# Interface edits in a minibinder against a Holliday junction resolvase

The target was a Holliday junction resolvase, an enzyme that cleaves four-way DNA junctions. Its site comprised a largely hydrophobic strand surface, the surrounding loops and the end of a helix. All structures and binding outcomes were computational estimates, and none was measured.

Target sequence (possibly a single domain): MSSRKGYRSELEAVHEYEKRGWTVYKPQKTSKFGTQDIFGMFDLIALSPDGSEIHFVQVKSNSTHGFLKKLKDWREKHKVKKVEWRLMVRLDARKHETKWRIYR

Starting 93-residue minibinder: ETRLERQFKRQKKELENPEKSSSIAAKMMKFFVPSKEDQEKFFSQLEDFFKAFFEKGGNEESLSELFKEIDLSKLSDSVINFFMAFIGLLFSQ

Here is the predicted structure of the unmutated complex.
Amino acid sequence: MSSRKGYRSELEAVHEYEKRGWTVYKPQKTSKFGTQDIFGMFDLIALSPDGSEIHFVQVKSNSTHGFLKKLKDWREKHKVKKVEWRLMVRLDARKHETKWRIYR
Amino acid sequence: ETRLERQFKRQKKELENPEKSSSIAAKMMKFFVPSKEDQEKFFSQLEDFFKAFFEKGGNEESLSELFKEIDLSKLSDSVINFFMAFIGLLFSQ
């Protein structure tokens, strides 16, 4: 997810969390040989305003791009009760609204 | 020494350097920890978890064991969320 459209989808996801008061960390993708994906898997971390919830989020545009199977396998391998491992798919916004499909 | 151990040492050094506050660990500590005493407790707990992780040969196959320890801990949700975020960033390379 390093295309210009993928980057915009990531920024829109950050905005979605921040307008709800969440603190979001999104690592910079600056290495030409390395990924800065969190756990090699997610684009961002979101912390709830009261610190009680944490989401690890992969962001995709238009479709899941096969990530849904990766997410399922990840959940089965790394069970942690207090963490939400999330896929957010940005759909086309025909009415100037961003639509999201969320898998968790 | 693994890549994760080098990353951890780097982040630990940033927390011990009073002039450097731009590190990921420092930013998260400011978010979660209102007092210096609590910062010292958080850092000590973090160090203990990672010391155990690296003593087991810490890598992706050991990560599930750290998650189990976190789930069984008596740590508050805020401490757990800090640990999870910190661990995630260490694995981000």

Initially, binder helix 2 lay against target T23, Y25 and L47, while helix 4 met target F39, H78 and V80. Helix 5 crossed the strands at target I45, I54 and F56 and reached the loops on either side.

## Trial 1: N81Y/I87V

In helix 5, binder N81 hydrogen-bonded to the backbone of target G51 and S52 and touched L47 and I54, while binder I87 contacted target F39. These edits sharply lowered predicted affinity. No reliable pose emerged, possibly because tyrosine could not reproduce the small amide's backbone bonds.

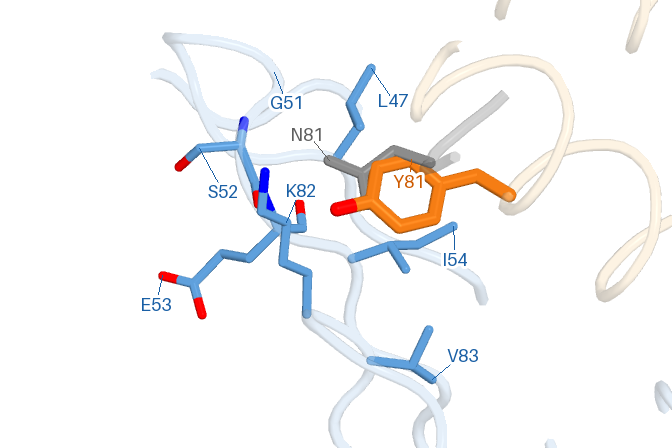
N81Y near target G51, S52 and I54, with the old side chain gray, the new one orange and target residues blue. The close-ups each come from a single predicted structure, whose polar contacts are dashed; a bond that most other predictions lack is treated as absent in the text.

## Trial 2: F67I/N81A/G88I/Q93L

Binder F67 nestled among target F39, H78, V80 and W85, and binder N81 bonded to the target's G51–S52 backbone. Binder G88 shared a backbone hydrogen bond with target F39, and binder Q93 grazed target T35 and Q36. The variant showed greatly reduced predicted binding and could not be placed reliably. Plausible causes included losing the ring or the amide, and crowding where glycine had been.

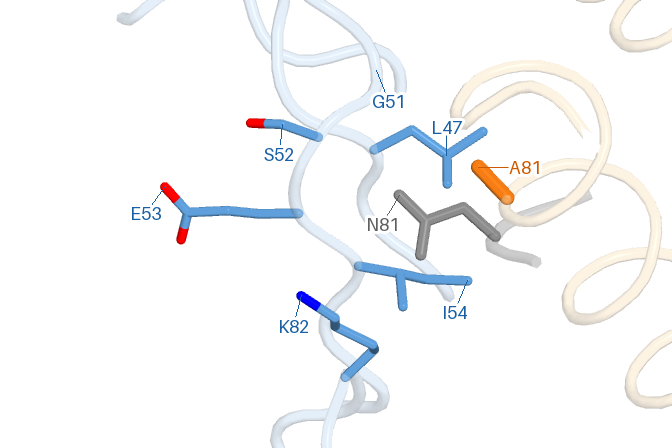
N81A laid onto the earlier design's pose, near target G51, S52 and I54.

## Trial 3: I87L/L89M

Late in helix 5, binder I87 rested against target F39, and binder L89 against target Y25 and I45. The binder with I87L/L89M was a much stronger predicted hit than the running best, and both edits were carried forward.

Binder L87 retained target F39, while binder M89 retained only target Y25. Binder M28 replaced F31 against target T23, and binder F32 gained target D50 and G51. Binder S64 lost its bond to target K77, and binder I80 left target K82. Leucine's greater helix propensity and methionine's flexibility may have improved the fit, although their contributions were not separated.

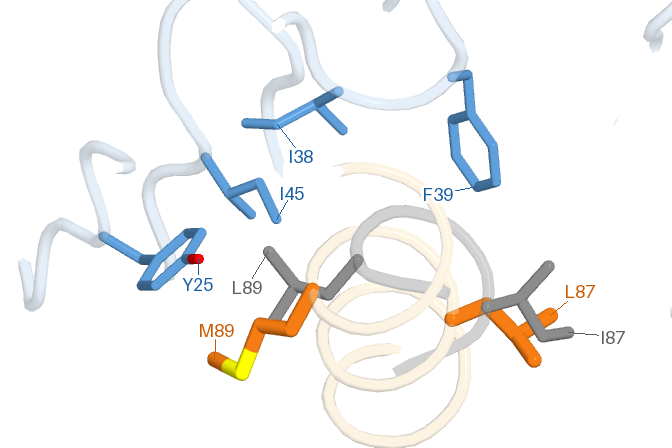
I87L and L89M with target Y25, I38, F39 and I45.

## Trial 4: F67R/K68N

In helix 4, binder F67 contacted target F39, H78 and V80, whereas binder K68 had no consistent partner. The edits lowered predicted affinity steeply, leaving no dependable pose. Placing a charged arginine in a largely nonpolar pocket was a likely cost.

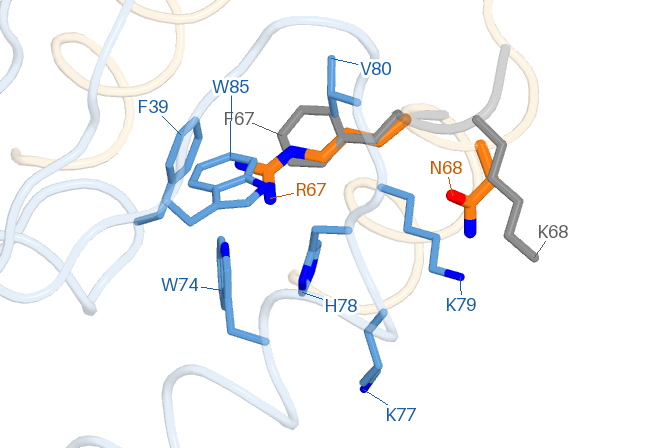
F67R and K68N laid onto the earlier design's pose, near target F39, H78 and V80.

## Trial 5: F67Y/D77V/A85M/M89N

Binder F67 occupied the target's F39/H78/V80 pocket, and binder D77 formed a salt bridge with target K82. Binder A85 skimmed the target strands, and binder M89 touched target Y25. This variant showed far weaker computed binding, and its placement was uncertain. Valine could not form the salt bridge, and crowding at binder position 85 or added polarity at 67 and 89 may also have contributed.

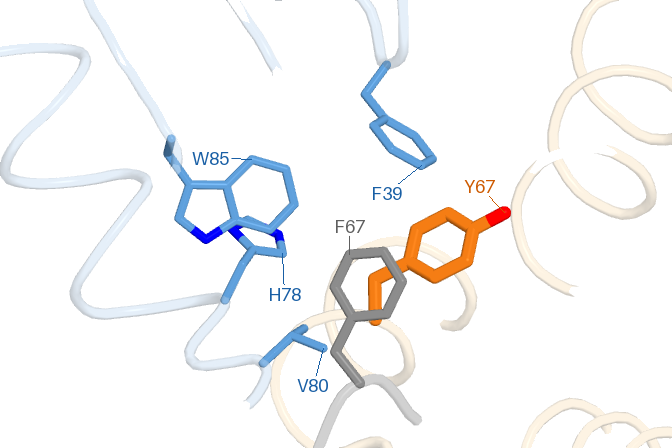
F67Y laid onto the earlier design's pose, among target F39, H78, V80 and W85.

## Trial 6: F32Y/F82I

Binder F32, in helix 2, lay against target T23, L47, D50 and G51, while binder F82 brushed target L47. With F32Y/F82I, the binder was a much weaker predicted hit than the running best. Neither new residue held a stable contact, and binder S78 lost target G51. The F82 ring may have supported the local binder structure, but neither edit was tested alone.

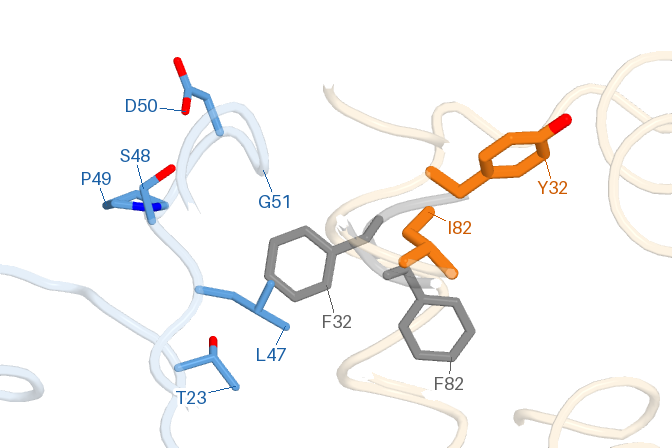
F32Y and F82I with target T23 and the L47–G51 segment.

## Trial 7: S64L/Q93E

Binder S64, in helix 4, hydrogen-bonded to target H78, and the binder's terminal Q93 lightly touched target Q36. The pair caused a large drop in predicted affinity, with no well-defined complex. Leucine lacks serine's hydroxyl and may have been too bulky beside the histidine.

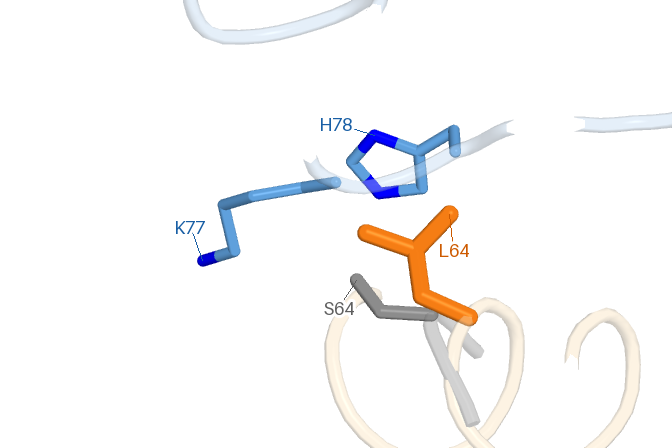
S64L laid onto the earlier design's pose, beside target K77 and H78.

## Trial 8: F67P/F91Y

Binder F67 and F91 both contacted target F39, the latter also through a backbone hydrogen bond. The F67P/F91Y variant showed greatly reduced modelled binding and gave no trustworthy pose. Proline removed the aromatic ring and probably distorted helix 4, though the tyrosine could also have contributed.

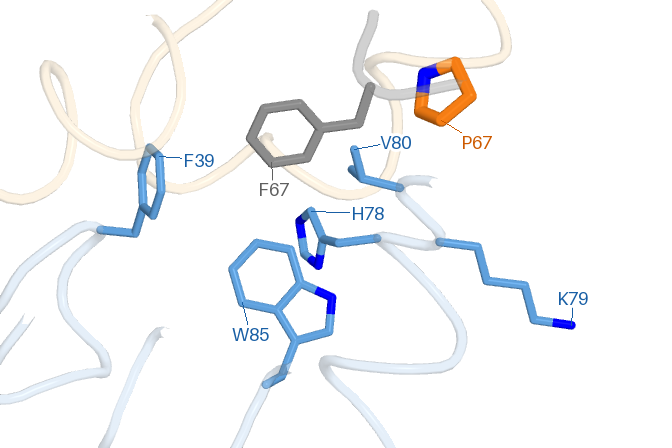
F67P laid onto the earlier design's pose, near target F39, H78 and V80.

## Trial 9: F32Y/E40D/K68N/M84I

Binder F32 touched target T23, L47, D50 and G51, and binder M84 sat on target F56, V80 and V83. Binder E40 (helix 3) and K68 had no persistent target contacts. The edited binder was a stronger predicted hit than the running best, and all four edits were carried forward.

Binder Y32 hydrogen-bonded to target T23 and the backbone of L47 and S48, while binder N68 bonded to the backbone of target K77 and K79. Binder I84 contacted target I54, F56 and V83, and binder D40 remained unengaged. The added hydrogen bonds plausibly helped, but no edit was isolated. F32Y and K68N had each appeared in a poorer variant, suggesting that the accompanying edits mattered.

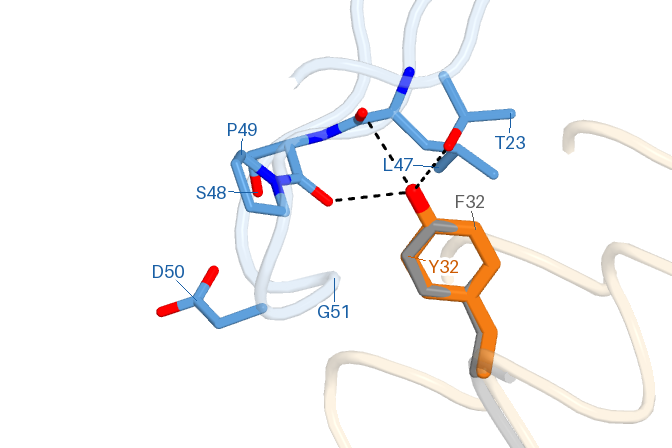
F32Y with target T23, L47, S48 and G51.

## Trial 10: F67R/F91Y

Binder F67 still filled the target's F39/H78/V80 pocket, and binder F91 lay against target F39. These edits greatly lowered expected affinity. Binder Y91 stayed on target F39 without the backbone bond, binder R67 only grazed target V80 and K81, and binder N68 lost its bond to target K79. Arginine again appeared poorly suited to the pocket.

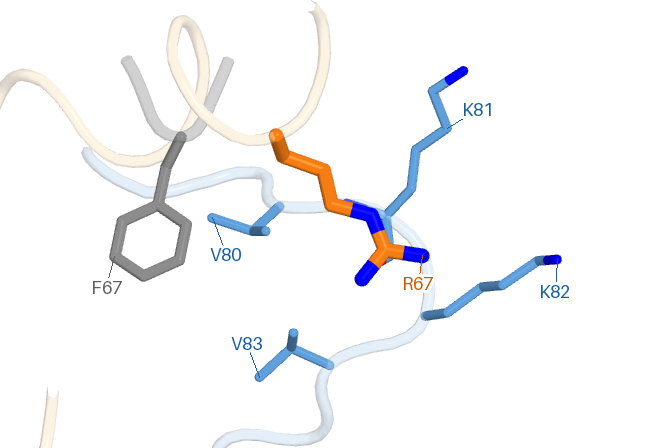
F67R near target V80 and K81, with the old binder laid onto the new pose.

## Trial 11: I24V/Y32F/F67M/F91A

Binder I24 touched target Y25, binder Y32 bonded to target T23, L47 and S48, and binder F67 and F91 both met target F39. The variant showed much poorer predicted binding.

Binder V24 and A91 kept their packing partners, although the backbone bond to target F39 disappeared. Binder F32 packed as before without the hydrogen bonds, binder M67 reached only target V80, and binder N68 lost its bond to target K77. Fewer polar bonds and thinner coverage of target F39 probably acted together.

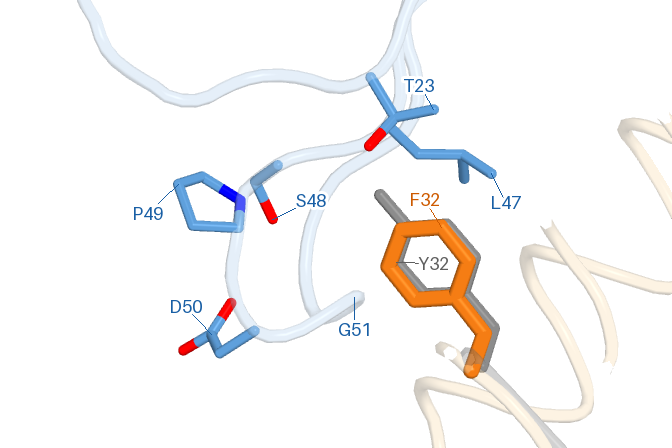
Y32F with target T23, L47, S48 and G51.

## Trial 12: S78K/F91Y

Early in helix 5, binder S78 made marginal contact with target D50 and G51, while binder F91 engaged target F39. The binder with S78K/F91Y was a far weaker predicted hit than the running best. Binder K78 settled against target D50 and G51, and binder Y91 kept both the packing and the backbone bond, so the contacts did not explain the decline.

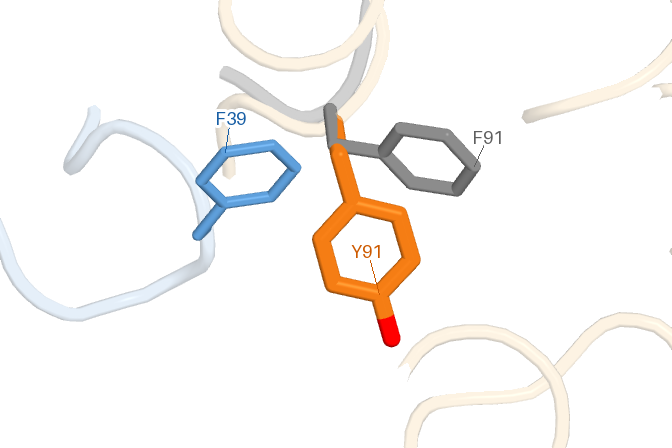
F91Y beside target F39.

## Trial 13: N81W/M89Y

Binder N81 bonded to the target's G51–S52 backbone and touched I54, while binder M89 leaned on target Y25. The edits cut predicted affinity severely, and no convincing pose was found. Tryptophan probably could not replace the compact amide, consistent with the earlier variants carrying tyrosine or alanine there.

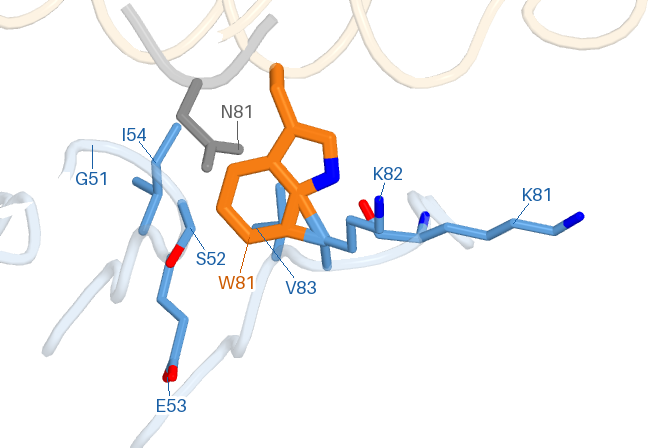
N81W with target G51, S52, I54 and K82.

## Trial 14: M28L/F67Y

Binder M28, in helix 2, contacted target T23 and L47, and binder F67 contacted target F39, H78 and V80. The M28L/F67Y variant showed sharply reduced computed binding.

Binder L28 kept its partners and binder A85 gained target L47, but binder Y67 retained only target V80. Binder Y32 lost target T23, and binder S64 lost its bond to target H78. Even an added hydroxyl may have displaced the ring from its pocket, although M28L could also have shifted helix 2.

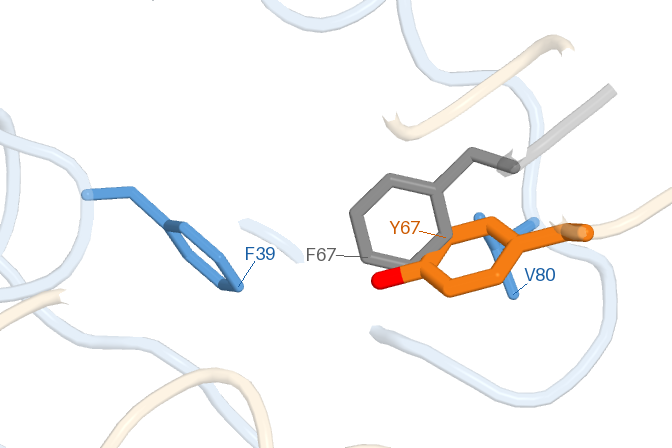
F67Y near target F39 and V80, with the old binder laid onto the new pose.

## Trial 15: A85S/L87K

Binder A85 lay just within reach of target I45, L47, I54 and F56, and binder L87 contacted target F39. With these edits, the binder was a much weaker predicted hit than the running best, and its position was unresolved. Both introduced polar groups opposite hydrophobic surface, where burial was probably costly.

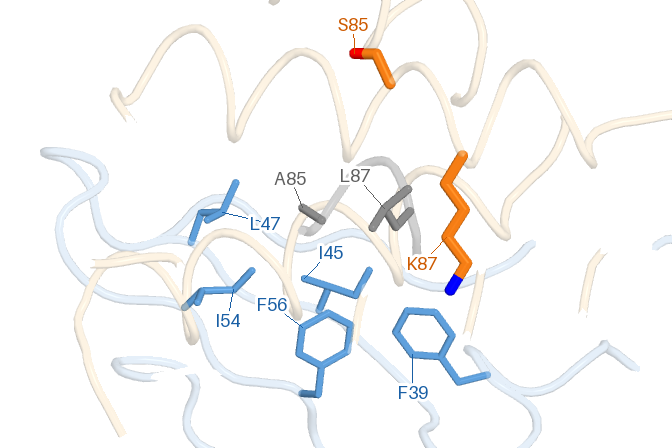
A85S and L87K laid onto the earlier design's pose, near target F39, I45, L47, I54 and F56.

## Trial 16: Y32L/F67V

Binder Y32 hydrogen-bonded to target T23, L47 and S48, and binder F67 sat in the target's F39/H78/V80 pocket. Replacing both rings lowered predicted affinity by a wide margin and left no reliable pose. Leucine could not supply the hydroxyl's bonds, and valine was probably too short for the pocket.

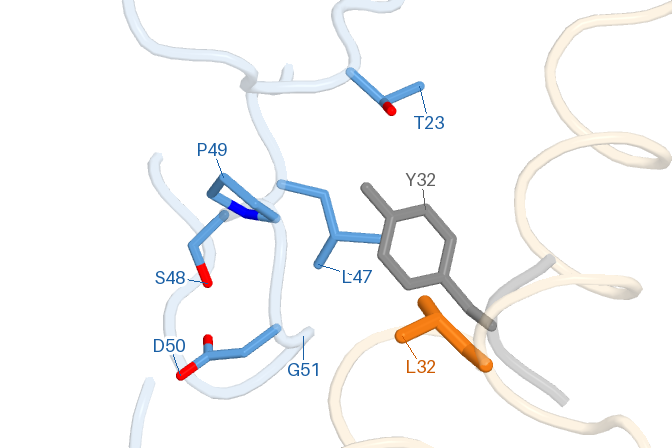
Y32L with target T23, L47, S48 and G51.

## Final design: F32Y/E40D/K68N/M84I/I87L/L89M

The best design overall came from trial 9 and included the edits of trial 3. It had a confidently modelled interface and was predicted to bind far better than the start.

Final sequence: ETRLERQFKRQKKELENPEKSSSIAAKMMKFYVPSKEDQDKFFSQLEDFFKAFFEKGGNEESLSELFNEIDLSKLSDSVINFFIAFLGMLFSQ

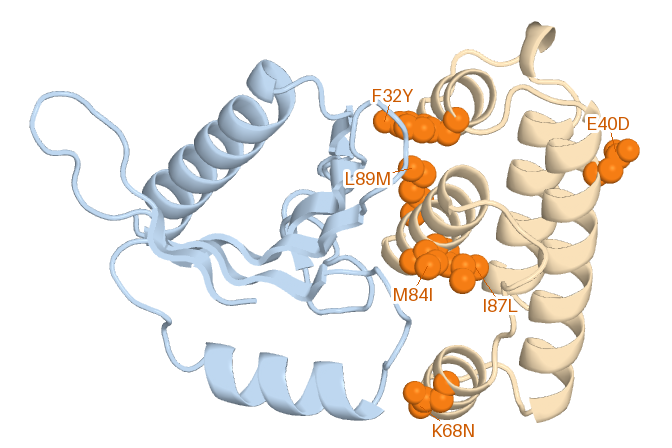
The final complex, with the target pale blue, the binder pale orange and side chains that differ from the start as orange spheres.

## What the predictions favored

The predictions favored hydrophobic coverage of target F39 by binder L63, F67, L87 and F91. Every variant that replaced either phenylalanine fared far worse, even with tyrosine. The target strands were best served by nonpolar side chains: binder I24 and M89 on target Y25, binder M28 on target T23 and L47, and binder I84 on target I54 and F56, with a small alanine at binder position 85.

Around this core, the favored polar groups often reached the target backbone. Binder Y32 bonded to target T23, L47 and S48, binder N81 to target G51 and S52, and binder N68 to target K77 and K79. Binder S64 and S92 offered small hydroxyls to target H78 and Y25, respectively, and binder D77 paired with target K82.

The predictions disfavored variants that put charge against target F39, placed proline in helix 4, or exchanged binder S64, D77 or N81 for nonpolar or aromatic residues. Because every trial combined edits, these preferences for individual positions remained inferences.